The target is a leucine-rich repeat protein from Symmachiella macrocystis, or possibly one domain of it. The site lies near its N-terminus and comprises a β-strand and the neighboring helices and loops.

Target sequence: MDHDFQRVVSIEGSANHLRPAANHLRWLRNVEYVLLREATDEDLAYIGQFTELKILDLRYCEKITDTGLQHLLSLTKVEDLDLSETAVTFDGVRQLYVLHNLQRLDLGGLELNEAQRDELQQALPGCEVTRY

Starting binder, a 72-residue miniprotein: MYLLTIFVAGIRFEFEVESEEEAQSTIDNVLYYVYQGPAKDPTASLRDADTGEPVEGTRRINYEDVLRRRLR

A model of the two together, with the target as the first chain:
Amino acid sequence: MDHDFQRVVSIEGSANHLRPAANHLRWLRNVEYVLLREATDEDLAYIGQFTELKILDLRYCEKITDTGLQHLLSLTKVEDLDLSETAVTFDGVRQLYVLHNLQRLDLGGLELNEAQRDELQQALPGCEVTRY
Amino acid sequence: MYLLTIFVAGIRFEFEVESEEEAQSTIDNVLYYVYQGPAKDPTASLRDADTGEPVEGTRRINYEDVLRRRLR
């Protein structure tokens, strides 16, 4: 398609407003930064199409659960992922171990015991994990 | 290099573009292919990526002009 966009820098806003355009987001190329408010698990399906994504901010998206995280496994270039104040659990976070480029993972609001922190550190040794 | 900001349907898109011509093409593509919702009065602005200085201030986008350019 001759309609590719070069060097998309960012998309930012409420998932409620982006959802009507979701079927058309596949035309955006090189999306590197996304911040969505009010996103749900279903919204992550279209976010998973942005395989060049480096930064994904889903802070305070209380309706995102472990089920939604499966859509993010295609984001192999993601370096910074904020899941603070979502409904994900440690079991969901384990799905993210395949994201080898993660440098920051924000898990504010998720309490981890020592064994869980050790497991996470072993799985993602180059990643700074922020909690609480 | 320029930073193009397009605000449409409550969503902010930013693009790096190399020319004012590419900026216009990008605006047209976003409005034609991406936006199909009830938003009103989409806008765009353009600034120099290195200095941050505005090249164009915020302006309204006329969707009928976008369609006209696509149908030629």

All structures and binding changes described here are computational predictions, not observations. Substitutions are made in the binder, and each design is compared with the parent sequence, the best one so far.

## Design 1

E14S alters the binder's second strand, where Glu14 forms backbone hydrogen bonds with target Val9 and Ser10 and rests against Val9. Computed binding goes up. Ser14 keeps the backbone bond to target Ser10 and adds another hydrogen bond to it, suggesting that a small hydroxyl group suits this polar neighbor. This becomes the parent sequence.

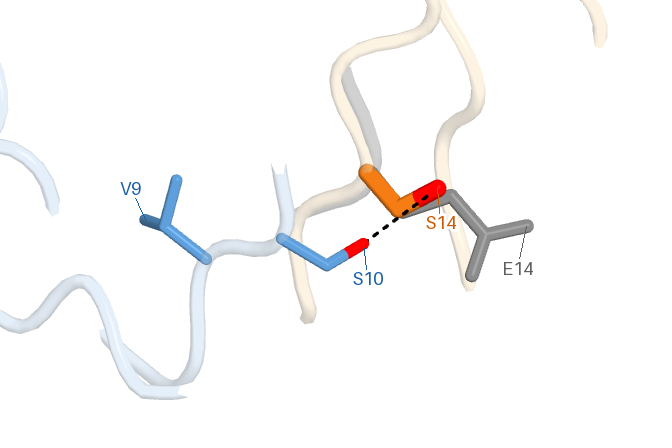
E14S beside target Val9 and Ser10, with the old side chain gray, the new one orange and target residues blue. Each close-up shows one of several predicted models, with close polar atoms joined by dashes; only those that persist from model to model count as bonds in the text.

## Design 2

P54I replaces a loop proline that has no lasting target contact. Computed binding holds about level. Ile54 also stays off the target, and although binder Phe15 loses touch with target Phe5, this seems to cost little. The parent sequence stands.

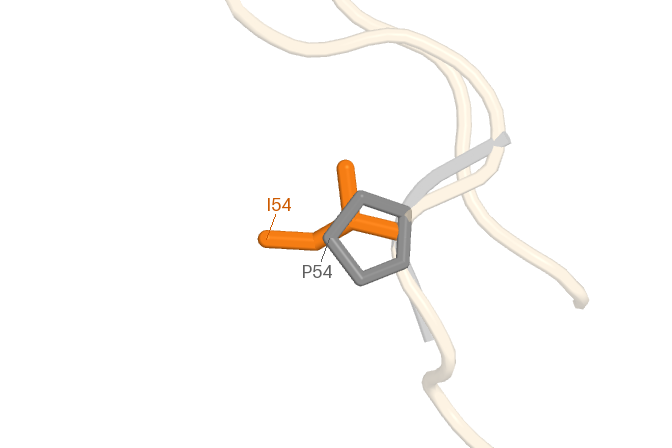
P54I, with no target residue close enough to draw.

## Design 3

F7L, A9P, P38K and R70I are made together. Of the old residues, only Ala9 reaches the target, grazing His17. The set is predicted to stabilize the complex greatly. Pro9 still only grazes His17 and the other three remain out of contact, but binder Gly10 gains a backbone hydrogen bond to target Ser14, while Phe15 leaves target Phe5. Proline may stiffen the loop in a useful shape, though this design cannot apportion credit. All four substitutions enter the parent sequence.

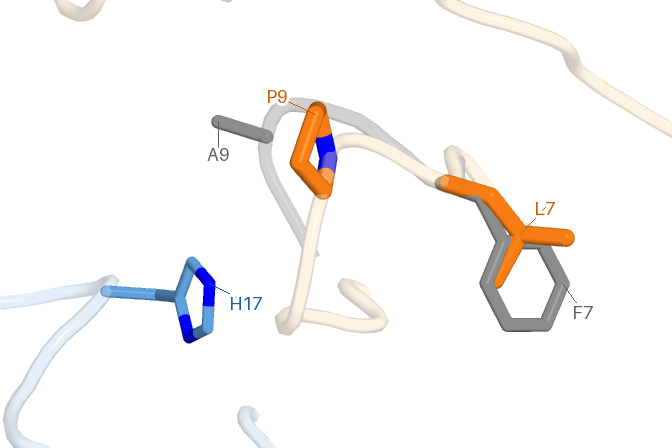
A9P and F7L near target His17.

## Design 4

S14P replaces the serine whose backbone bonds to target Ser10. Computed binding falls steeply, and the model finds no reliable bound arrangement. Proline lacks an amide hydrogen and distorts β-strands, so it probably disrupts the pairing between the proteins. Ser14 stays.

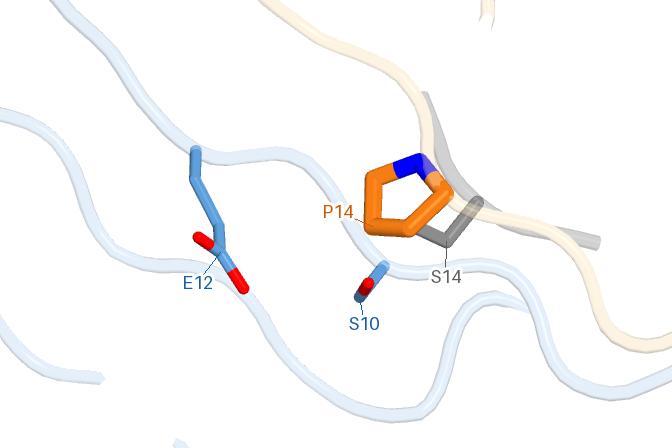
S14P with target Ser10 and Glu12.

## Design 5

E18S removes a loop glutamate that lies against target Arg7 in a salt bridge. Computed binding hardly moves. Ser18 only brushes Arg7, so the bridge appears dispensable, perhaps because binder Glu22 also pairs with that arginine. The parent sequence keeps Glu18.

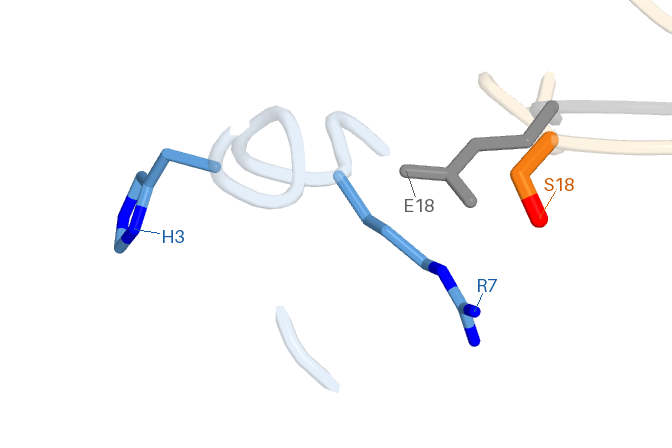
E18S near target His3 and Arg7.

## Design 6

This design combines R12Y, F15L, E18R and E22R. Binder Arg12 has a backbone bond and a salt bridge to target Glu12, Phe15 contacts target Val9 and Leu28, and both glutamates pair with target Arg7. The combination is predicted to destabilize the complex severely.

Tyr12 keeps only the backbone bond, Leu15 shifts to target Val8, and both new arginines lose contact. Binder Tyr35 gains a hydrogen bond to the backbone of target His17. Lost salt bridges, repulsion from target Arg7 and altered packing could all contribute. The set is discarded.

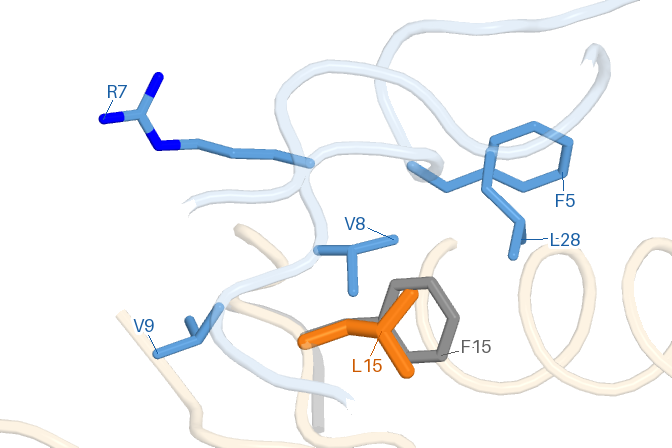
F15L among target Phe5, Arg7, Val8, Val9 and Leu28.

## Design 7

F13W enlarges a strand residue that sits against target Ile11 and Leu28. Computed binding goes down. Trp13 touches the same residues, so the contacts do not explain the loss; the larger ring may simply fit less well. Phe13 is retained.

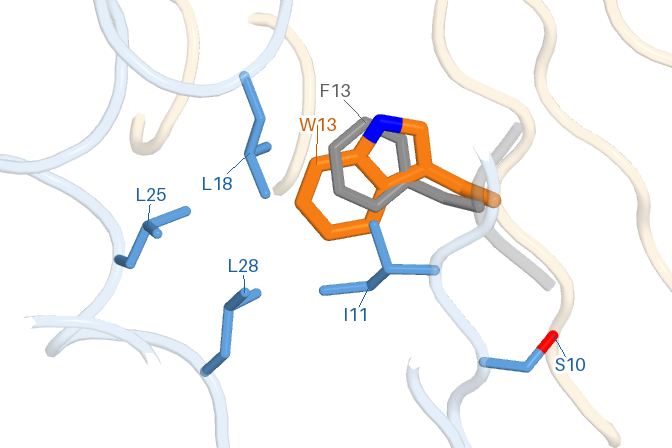
F13W among target Ser10, Ile11, Leu18, Leu25 and Leu28.

## Design 8

G10V, I11V, F13Y and V34F come next. Gly10 bonds to target Ser14, and binder Ile11 contacts target Gly13, His17 and Leu18. Phe13 meets target Ile11 and Leu28, and Val34 meets target Trp27 and Leu28. Computed binding drops sharply.

Val10 keeps the backbone bond and touches target His17, but Val11 loses Gly13, Tyr13 loses Leu28, and Phe34 trades Trp27 for His24. Binder Tyr33 and Gln36 also lose their packing on target Trp27 and His24. The substitutions probably upset a close hydrophobic fit, and none is kept.

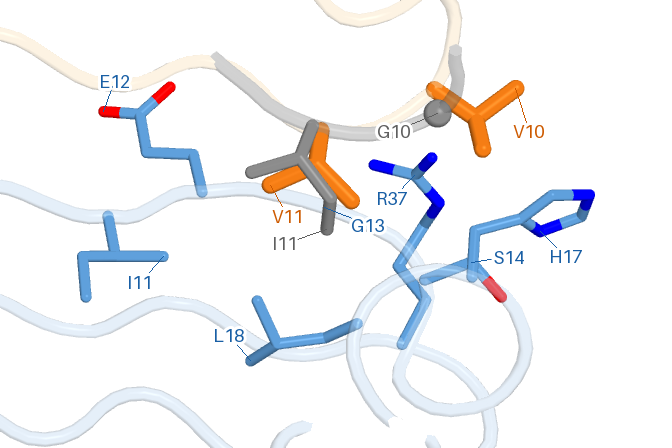
I11V and G10V near target Ile11, Gly13, Ser14, His17 and Leu18.

## Design 9

P9E, S14E, S25A and K38P are combined. Pro9 and Ser25 lightly touch target His17 and Met1, respectively, Ser14 bonds to target Ser10, and Lys38 has no steady partner. A large destabilization is predicted. Glu9 and Glu14 preserve their positions' contacts, while Ala25 and Pro38 make none. Binder Gly10 loses its bond to target Ser14, possibly because the adjacent proline is gone. The parent sequence is unchanged.

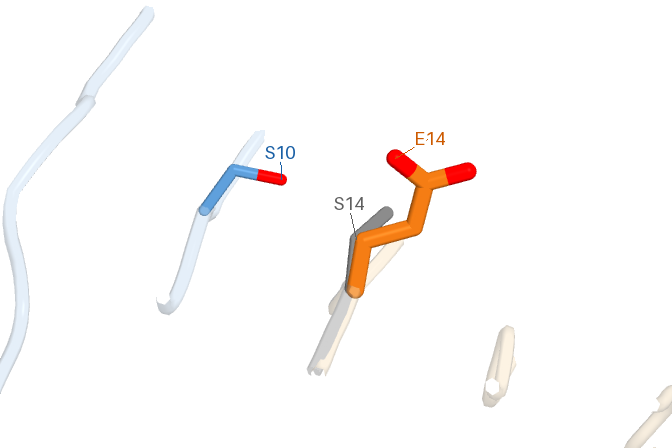
S14E beside target Ser10.

## Design 10

P9A, S14E and K38P restore starting residues, and P54I accompanies them. Pro9 skims target His17 and Ser14 pairs with target Ser10, while Lys38 and Pro54 are off the interface. Computed binding goes far down. The substituted positions contact the target much as before, but the Gly10 bond again disappears. This fits a role for Pro9, although the Glu14 and Pro38 shared with Design 9 could also matter. The set is dropped.

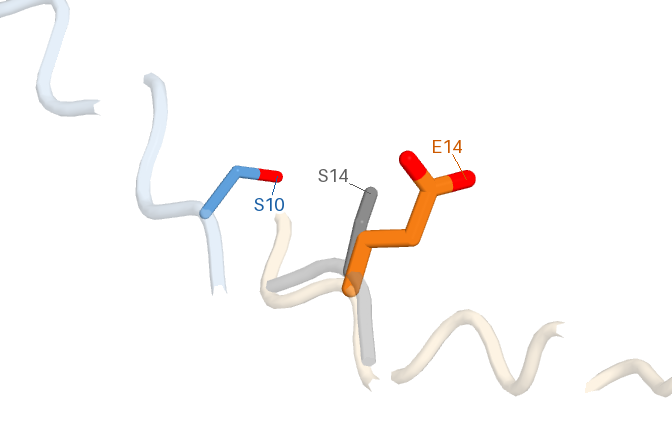
S14E next to target Ser10.

## Design 11

Y33A removes the aromatic ring that the binder's first helix lays against target Trp27. This is predicted to destabilize the complex greatly. The pose shifts: Ala33 meets target His24 and Leu25, binder Val30 takes up Trp27, and Phe13 moves toward target Leu25. Phe13 and Val34 both lose target Leu28, and binder Ile11 loses target Gly13. The ring apparently helps seat the whole binder, so Tyr33 remains.

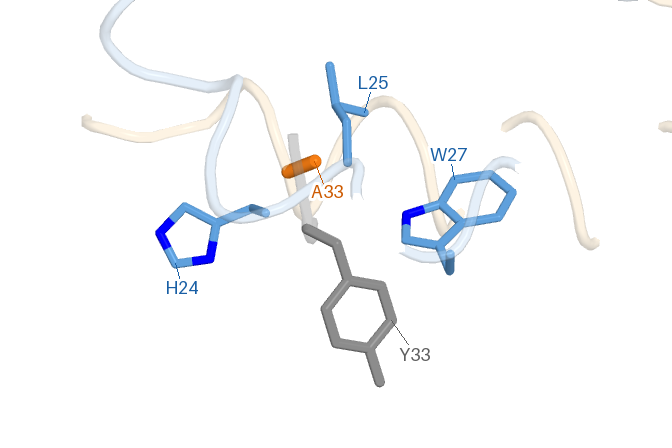
Y33A near target His24, Leu25 and Trp27, with the old binder laid onto the new pose.

## Design 12

Y33F removes only the hydroxyl from the ring contacting target Trp27. Computed binding is essentially unchanged. Phe33 maintains the contact, which together with the alanine result suggests that the ring matters and the hydroxyl does not. The parent sequence keeps tyrosine.

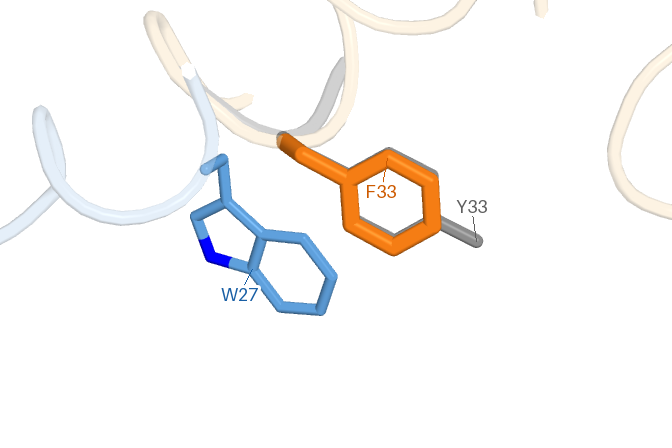
Y33F against target Trp27.

## Design 13

The substitutions are G10L, E16Y, E18M and V30W. Gly10 and Glu16 form backbone bonds with target Ser14 and Val8, Glu18 pairs with target Arg7, and Val30 grazes target Trp27 and Leu28. Computed binding declines steeply.

Leu10 adds contacts with target His17, Tyr16 bonds to target Arg7 instead of Val8, Met18 loses contact, and Trp30 reaches target Val8 and Leu28. Meanwhile, binder Phe13 and Val34 lose Leu28, and Tyr33 loses Trp27. The added bulk may displace established packing. None is carried forward.

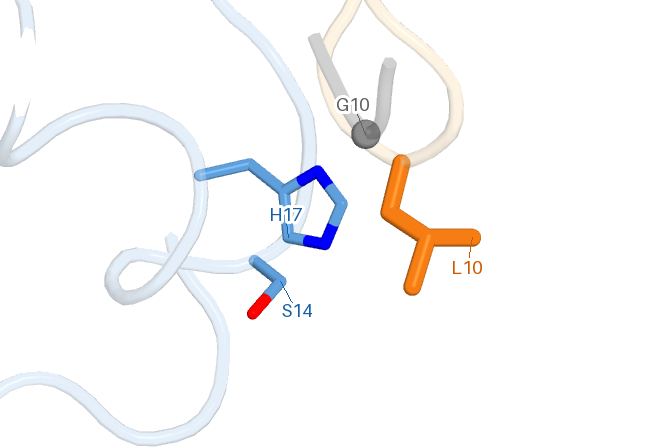
G10L beside target Ser14 and His17.

## Design 14

S25T adds a methyl group to a helix residue that just reaches target Met1. No appreciable change in binding is predicted. Thr25 has no persistent contact, suggesting that this marginal touch contributes little. Ser25 stays.

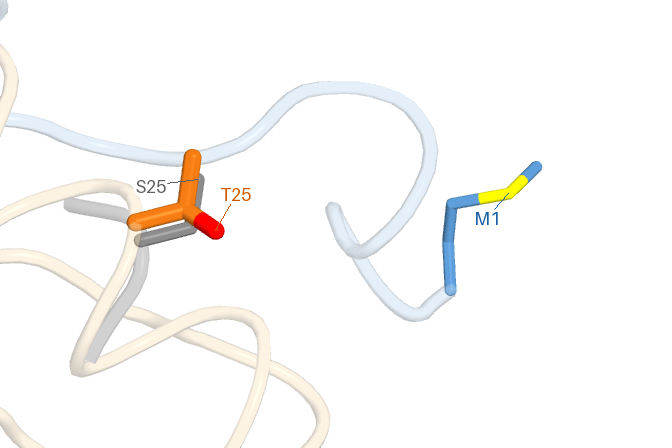
S25T near target Met1.

## Design 15

S14I, F15A, E22K and V34Q are introduced together. Ser14 bonds to target Ser10, Phe15 contacts target Val9 and Leu28, Glu22 pairs with target Arg7, and Val34 contacts target Trp27 and Leu28. Computed binding goes down.

Ile14 bonds to the backbones of target Val9 and Ser10, Ala15 shifts to target Arg7 and Val8, and Lys22 pairs with target Asp4. Gln34 bonds to the backbone of target His24 but leaves Trp27. Binder Phe13 loses Leu28 and Tyr33 loses Trp27, so the new polar contacts probably fail to repay the lost packing. The parent sequence stands.

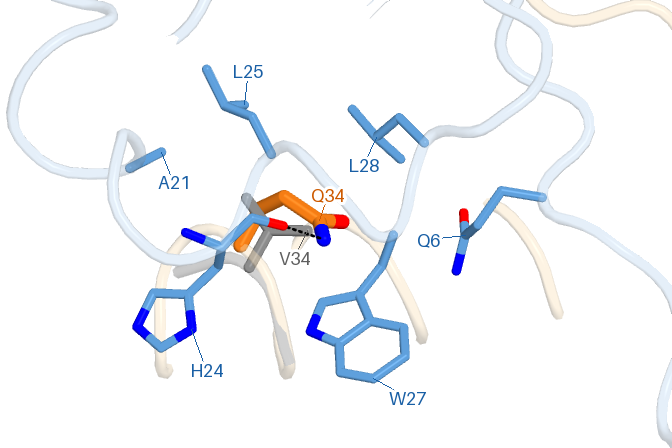
V34Q among target Gln6, Ala21, His24, Leu25, Trp27 and Leu28.

## Design 16

E22Y replaces a helix glutamate that forms a salt bridge with target Arg7. Computed binding stays about the same. Tyr22 rests against target Phe5, and this aromatic contact may offset the lost bridge. Glu22 is kept.

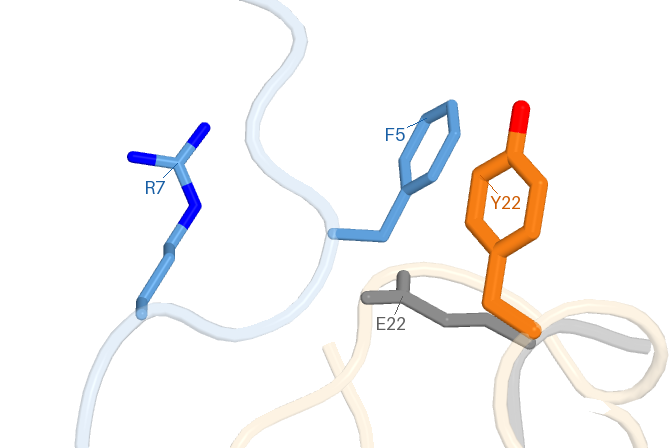
E22Y near target Phe5 and Arg7.

## Design 17

F15M, E16D, S25F and Y33W form this design. Phe15 contacts target Val9 and Leu28, Glu16 bonds to target Val8, Ser25 brushes target Met1, and Tyr33 lies on target Trp27. The complex is predicted to become much less stable. Met15 shifts to target Arg7 and Val8, Asp16 loses the backbone bond, Phe25 grazes target Phe5, and Trp33 stays on Trp27. Weaker strand pairing and packing are plausible causes, but no substitution is isolated. The set is not adopted.

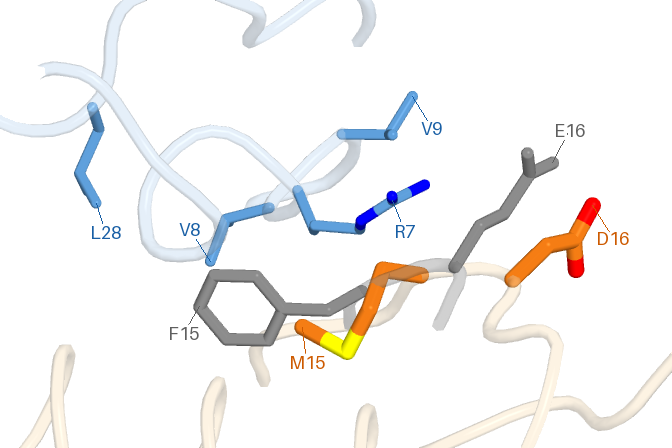
F15M and E16D near target Arg7, Val8, Val9 and Leu28.

## Design 18

P9S replaces the loop proline that lightly touches target His17. Computed binding goes down. Ser9 makes the same faint contact, yet binder Gly10 loses its bond to target Ser14, as it does whenever Pro9 is replaced. This single substitution supports the inference that proline acts by shaping the loop. Pro9 is retained.

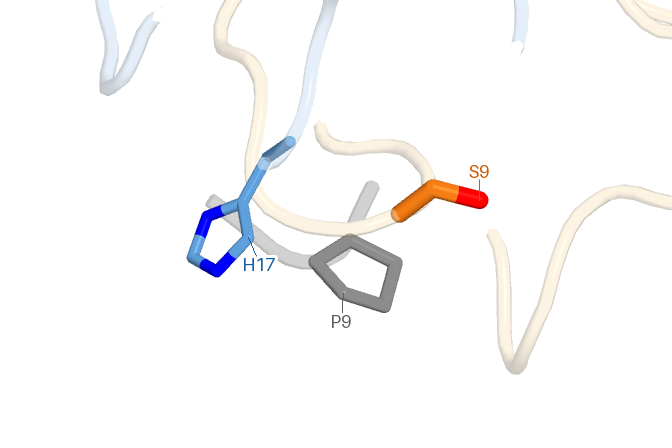
P9S near target His17.

## What the predictions favor

The best sequence is Design 3, which carries F7L, A9P, E14S, P38K and R70I. Its computed binding is far above that of the starting binder, and its interface is predicted with confidence.

Final sequence: MYLLTILVPGIRFSFEVESEEEAQSTIDNVLYYVYQGKAKDPTASLRDADTGEPVEGTRRINYEDVLRRILR

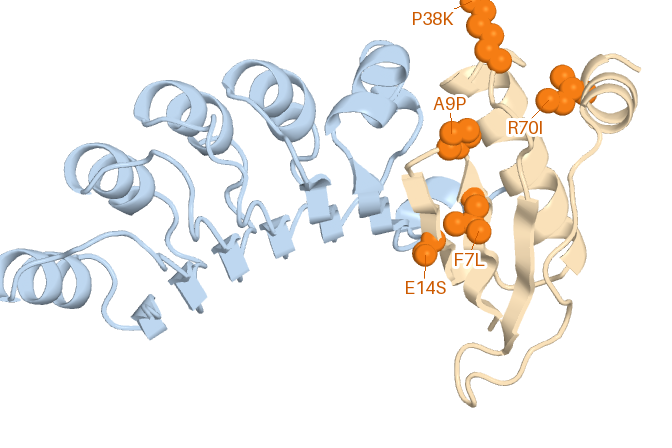
The final complex, with the target pale blue, the binder pale orange and side chains that differ from the start as orange spheres.

The predictions favor a binder whose residues 10, 12, 14 and 16 pair through their backbones with target Ser14, Glu12, Ser10 and Val8. Proline suits position 9, just before this stretch, but should be avoided at 14, where serine does better than glutamate.

Hydrophobic side chains complete the modelled interface. Binder Ile11 covers target His17 and Leu18, Phe13 fits target Ile11 and Leu28 better than tryptophan does, and Phe15 and Val34 also meet Leu28. Position 33 needs a ring against target Trp27, with tyrosine and phenylalanine serving about equally. The evidence for positions 11, 15 and 34 is less direct, since they change only in combinations.

Either salt bridge to target Arg7 can be given up alone at little predicted cost, though the design with arginine at both 18 and 22, among other substitutions, fares poorly. Above all, the predictions disfavor interrupting the strand pairing or trading away the packing on target Trp27 and Leu28 for new contacts elsewhere.